Minibinder variants against a Ruminococcus CenC domain protein

The target is a carbohydrate-binding CenC domain protein from Ruminococcus.

Target sequence: MTFSTQGKGIFLVYKANSSGMGTVQINVNGKQSTISGNKQYTWGGPDADLAYIQDTTGTLNVSISMQNASSDFTIWGIGVIQ

Starting binder sequence: GEIKSVVLFFFPVSSDDSELEAKKYLASSREGNTFYYDPVFRAKDKNGRWFEVTVTVTITEDDDGNVTLTTSTTERDLN

All structures and binding changes here are computed predictions, not experimental observations.

1. Is the effect on predicted affinity of mutating the starting binder's valine 55 to leucine positive, negative or null? Result: Positive, and this design becomes the current lead. On binder strand 7, Val55 rests against target Pro46. Leucine keeps that contact and also reaches target Asp47, so its extra length probably fills the space better.

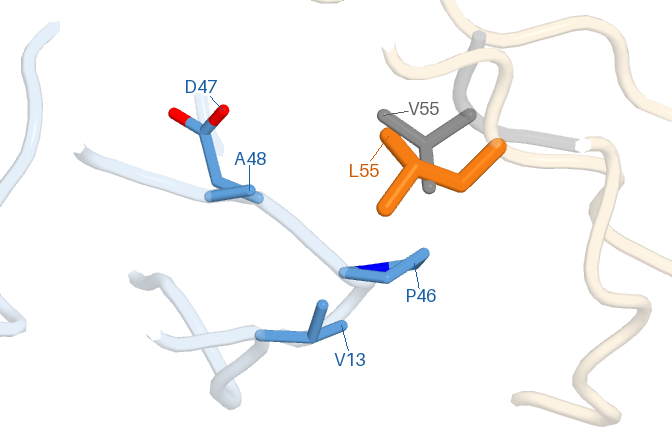
Valine 55 to leucine, with the old side chain gray, the new one orange, and target Val13, Pro46, Asp47 and Ala48 blue. Each close-up shows one of several predicted models, with close polar atoms joined by dashes; the text counts only contacts that most of the models share.

2. Would you keep or drop a design changing valine 7 to phenylalanine, phenylalanine 11 to leucine and leucine 69 to phenylalanine? Result: Drop it; predicted binding suffers greatly. In the lead, binder Val7 and Phe11 form backbone hydrogen bonds with target Val80 and Trp76, while binder Leu69 covers target Phe11 and Ala48 through Leu50. The variant cannot be placed reliably, and this design alone singles out no culprit.

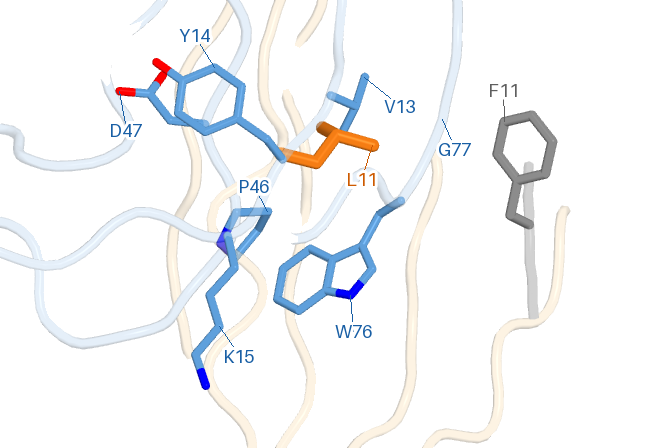
Phenylalanine 11 to leucine, overlaid on the lead's pose, near target Val13, Trp76 and Gly77.

3. Does changing phenylalanine 9 to glutamine, isoleucine 59 to valine and valine 67 to methionine make this a weaker binder? Result: Yes, it is predicted to be weaker. The original side chains meet target Val80, Phe11, Ile81 and Ile53, all hydrophobic. Added polarity or altered shape may spoil that fit, but the new binding arrangement is uncertain.

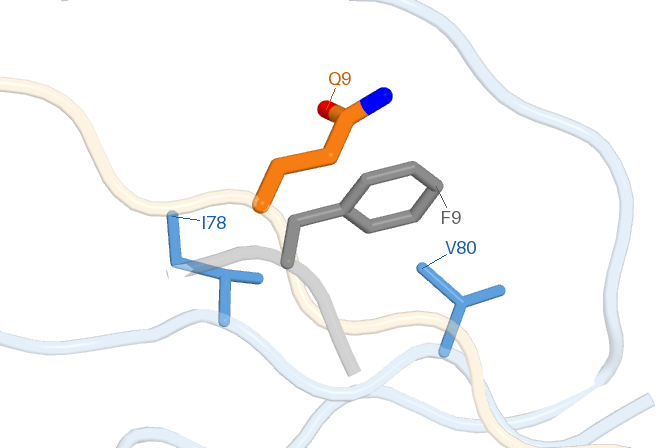
Phenylalanine 9 to glutamine, beside target Ile78 and Val80.

4. Is the version changing leucine 55 to lysine a better binder than the current lead? Result: No, it is expected to be poorer. Binder Leu55 lies against target Pro46 and Asp47, while the lysine variant has no dependable placement. Despite the nearby aspartate, this spot seems to prefer a hydrophobic side chain to a positive charge.

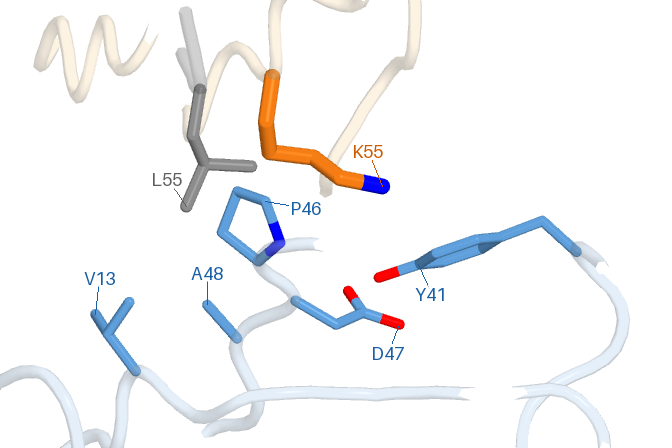
Leucine 55 to lysine, near target Tyr41, Pro46 and Asp47.

5. Is the combined effect of valine 13 to asparagine, phenylalanine 51 to lysine and threonine 71 to isoleucine on the binder's modelled affinity positive, negative or null? Result: Negative. Binder Val13 sits against target Trp76, which asparagine only grazes. Binder Ile71 still touches target Ala48 but lacks threonine's hydroxyl and loses the hydrogen bond to target Asp47. Position 51 has no stable contact either way. The binder also shifts and sheds other contacts, so blame cannot be assigned.

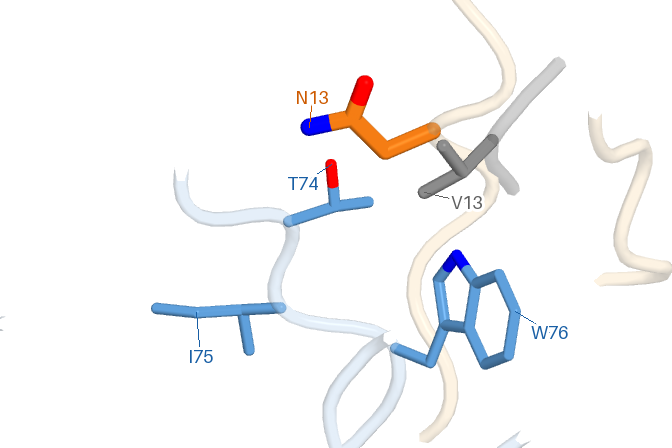
Valine 13 to asparagine, beside target Thr74, Ile75 and Trp76.

6. Would you keep or drop valine 7 to threonine? Result: Either way; predicted binding hardly shifts, and the lead stays. Both residues, on binder strand 1, hydrogen-bond to target Val80 backbone to backbone, which plausibly explains why a similarly shaped side chain is tolerated.

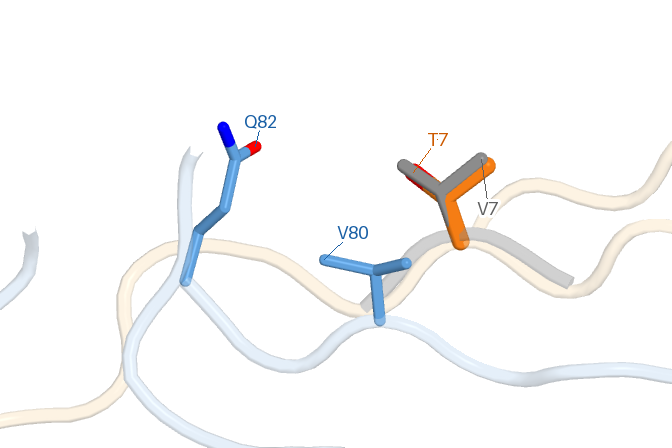
Valine 7 to threonine, beside target Val80 and Gln82.

7. Do serine 5 to proline, phenylalanine 41 to leucine and valine 53 to leucine weaken the binder? Result: Yes, computed binding is far weaker. In the lead, binder Ser5 hydrogen-bonds to target Gln82, binder Phe41 meets target Val13, Pro46 and Trp76, and binder Val53 meets target Trp43 and Pro46. No trustworthy pose emerges for the variant. Proline lacks a backbone amide hydrogen and could disrupt strand pairing, though either leucine might also hurt.

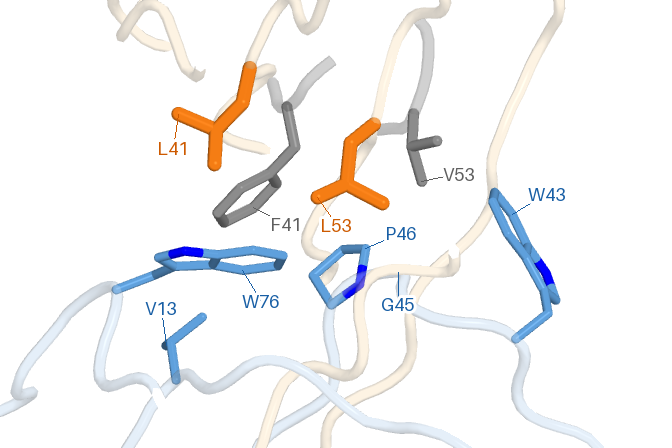
Phenylalanine 41 and valine 53 to leucine, overlaid on the lead's pose, near target Trp43, Pro46 and Trp76.

8. Does the design changing valine 6 to leucine bind better than the current lead? Result: No, it is predicted to bind far more poorly. Val6, on binder strand 1, nestles against target Phe11 and Ile81. Leucine's contacts cannot be established, but it may be too long, or less suited to the strand than beta-branched valine.

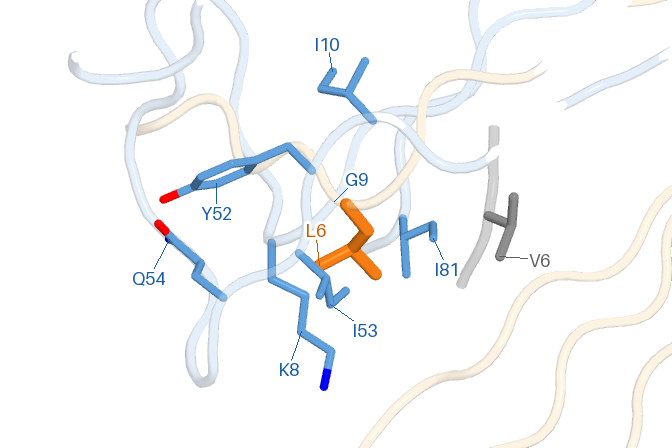
Valine 6 to leucine, overlaid on the lead's pose, near target Lys8, Ile53 and Ile81.

9. Is the effect of leucine 69 to phenylalanine alone on predicted affinity positive, negative or null? Result: Essentially null, so the lead keeps leucine. From binder strand 8, either side chain covers target Phe11, Ala48, Asp49 and Leu50. This suggests that design 2 suffers from its other mutations, or from the combination.

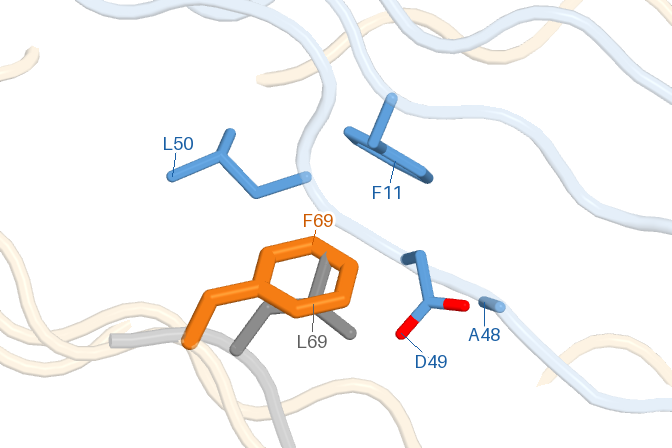
Leucine 69 to phenylalanine, beside target Phe11, Ala48, Asp49 and Leu50.

10. Would you keep or drop phenylalanine 51 to lysine by itself? Result: Keep it; modelled binding improves, and Lys51 joins Leu55 in the current lead. Neither residue at this strand 7 position touches the target consistently. Elsewhere, binder Asp45 gains contact with target Trp43, while binder Phe9 loses target Val80. These contacts do not clearly explain the gain.

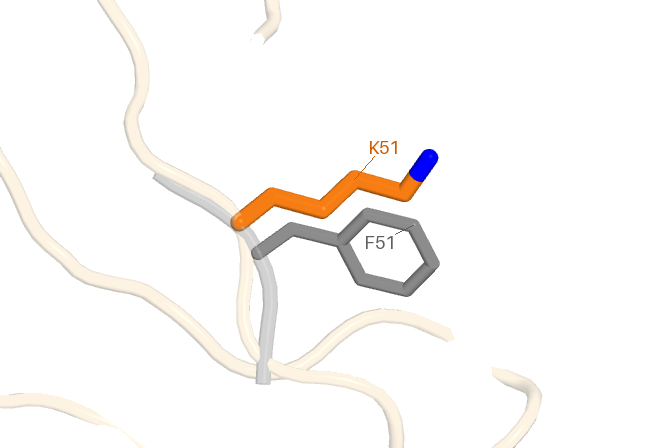
Phenylalanine 51 to lysine, with no target residue close enough to draw.

11. Do glutamate 2 to arginine, valine 7 to threonine and tyrosine 37 to leucine make the binder weaker? Result: No, it is predicted to be far stronger, and all three enter the current lead. On binder strand 5, Leu37 reaches target Phe11, whereas tyrosine has no lasting contact. Binder Arg2, like glutamate, only brushes target Lys8, and binder Thr7 keeps its backbone bond. Binder Phe9 and Phe11 pick up target Val80 and Trp76, although binder Leu8 loses target Phe11. The new hydrophobic contact at position 37 is a plausible cause, but it is not isolated.

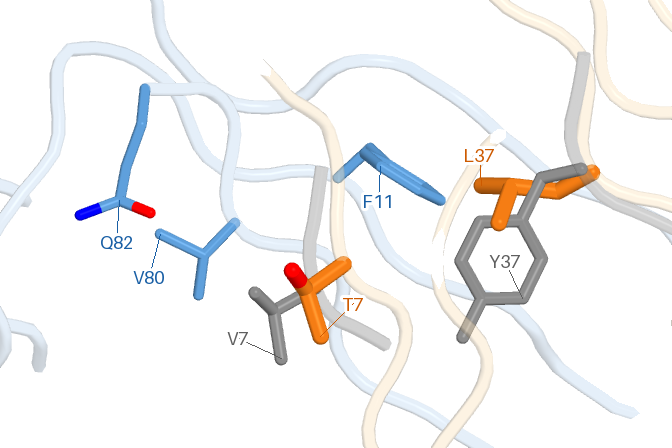
Valine 7 to threonine and tyrosine 37 to leucine, with target Phe11, Val80 and Gln82.

12. Is the version changing serine 18 to glutamate a better binder than the current lead? Result: No, its expected binding is poorer. On binder strand 2, glutamate retains serine's contact with target Trp76 and adds a salt bridge to target Lys15. However, binder Asp17 loses its own bridge to that lysine, and nearby packing rearranges. The new charge pair apparently just displaces an existing one.

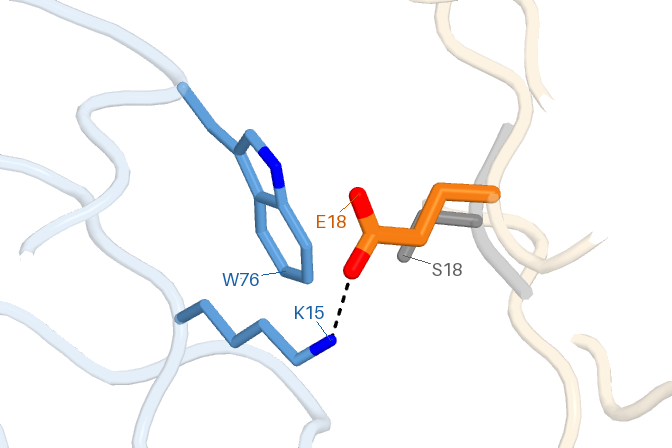
Serine 18 to glutamate, beside target Lys15 and Trp76.

13. Is the effect of arginine 2 to glutamine on computed affinity positive, negative or null? Result: About null, and the lead retains arginine. Either residue in this binder loop merely skims target Lys8 and Gln82. Arginine itself therefore seems unnecessary for design 11's gain, although removing glutamate could still matter.

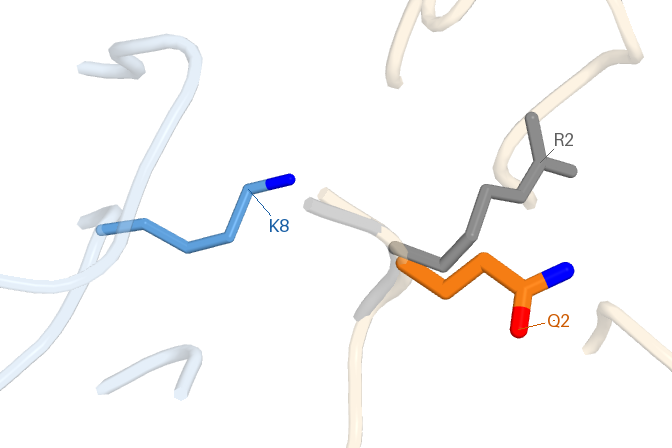
Arginine 2 to glutamine, near target Lys8.

14. Would you keep or drop a design combining glycine 1 to lysine, serine 18 to glutamate and lysine 46 to tyrosine? Result: Drop it; predicted binding suffers. Binder Lys1 loses glycine's backbone bond to target Asp55, and binder Glu18 again replaces Asp17 as the partner of target Lys15. In a binder loop, Tyr46 stays against target Trp43 and adds a hydrogen bond to target Asn17. Glu18 is unfavorable alone; the other mutations' effects remain unresolved.

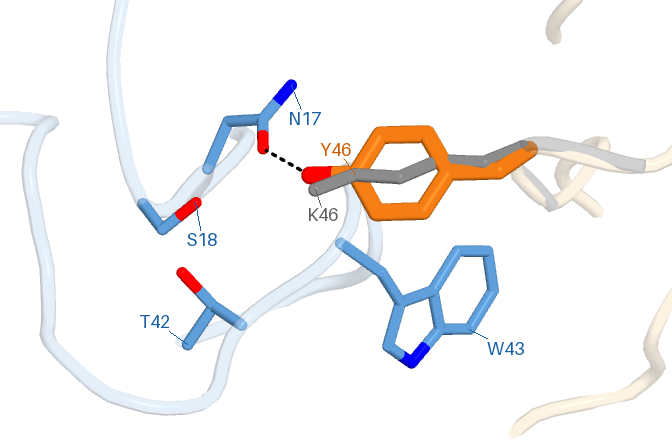
Lysine 46 to tyrosine, near target Asn17, Ser18, Thr42 and Trp43.

15. Do phenylalanine 9 to tryptophan, aspartate 45 to histidine and glutamate 75 to lysine weaken the binder? Result: Yes, modelled binding is weaker. Binder Trp9 keeps the backbone bond to target Ile78 but loses contact with target Val80. Binder His45 and Lys75 still touch target Trp43, but glutamate's hydrogen bond to it disappears, as does binder Phe11's packing against target Trp76. Any of these losses could contribute.

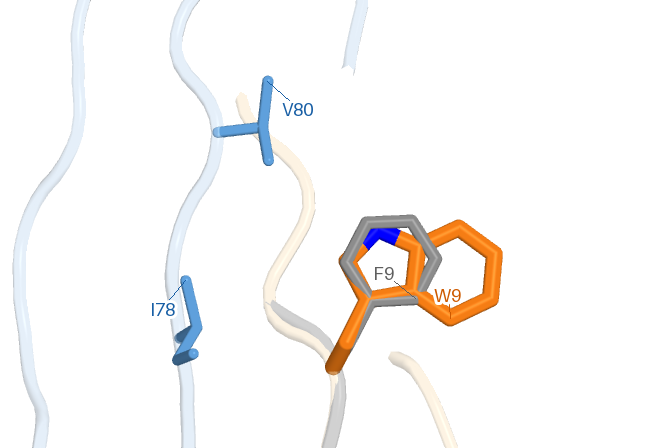
Phenylalanine 9 to tryptophan, beside target Ile78 and Val80.

16. Does lysine 51 to tyrosine give a better binder than the current lead? Result: No, a poorer one is predicted. In this lead, binder Lys51 does lie against target Trp43. Tyrosine makes no persistent contact, and binder Ala43, Asp45 and Val53 also lose that tryptophan. Since phenylalanine also trails lysine, a flexible, charged side chain may suit this position better than an aromatic ring.

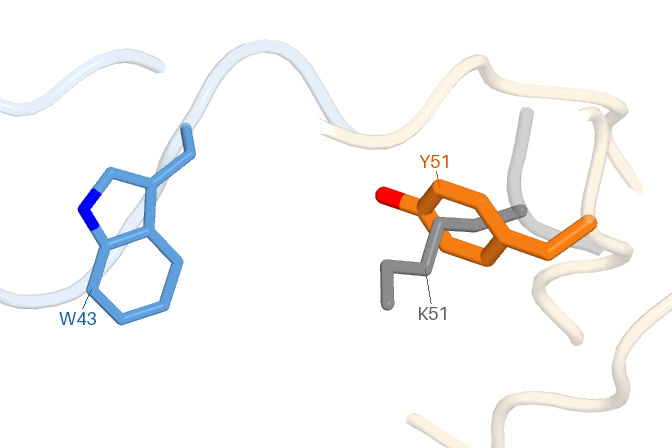
Lysine 51 to tyrosine, near target Trp43.

The best overall is design 11, predicted to bind far better than the start. It carries Arg2, Thr7, Leu37, Lys51 and Leu55.

Final binder sequence: GRIKSVTLFFFPVSSDDSELEAKKYLASSREGNTFYLDPVFRAKDKNGRWKEVTLTVTITEDDDGNVTLTTSTTERDLN

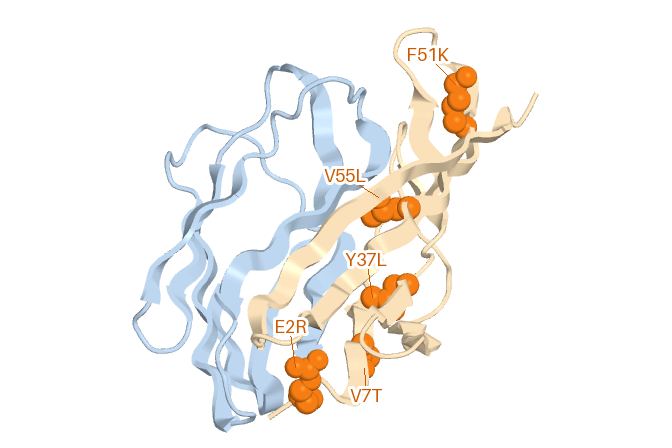
The final complex, with the target pale blue, the binder pale orange and side chains that differ from the start as orange spheres.

The predictions favor a binder whose first strand and following loop pair, backbone to backbone, with target Trp76, Ile78, Val80 and Gln82. Along this stretch of the binder, they favor compact valine at 6, accept valine or threonine at 7, and retain phenylalanine at 9 and 11, though these two are varied only in combinations.

They also favor hydrophobic cover for target Phe11, from binder Val6, Leu37, Ile59 and leucine or phenylalanine at 69, and for target Pro46, from binder Phe41, Val53 and Leu55. Lysine is preferred at binder position 51, beside target Trp43. The best design keeps polar links from binder Asp17, Glu61, Thr71 and Glu75 to target Lys15, Lys8, Asp47 and Trp43, respectively.

In the binder, the predictions argue against leucine at 6, glutamate at 18, phenylalanine or tyrosine at 51, lysine at 55 and, less certainly, proline in the pairing strand.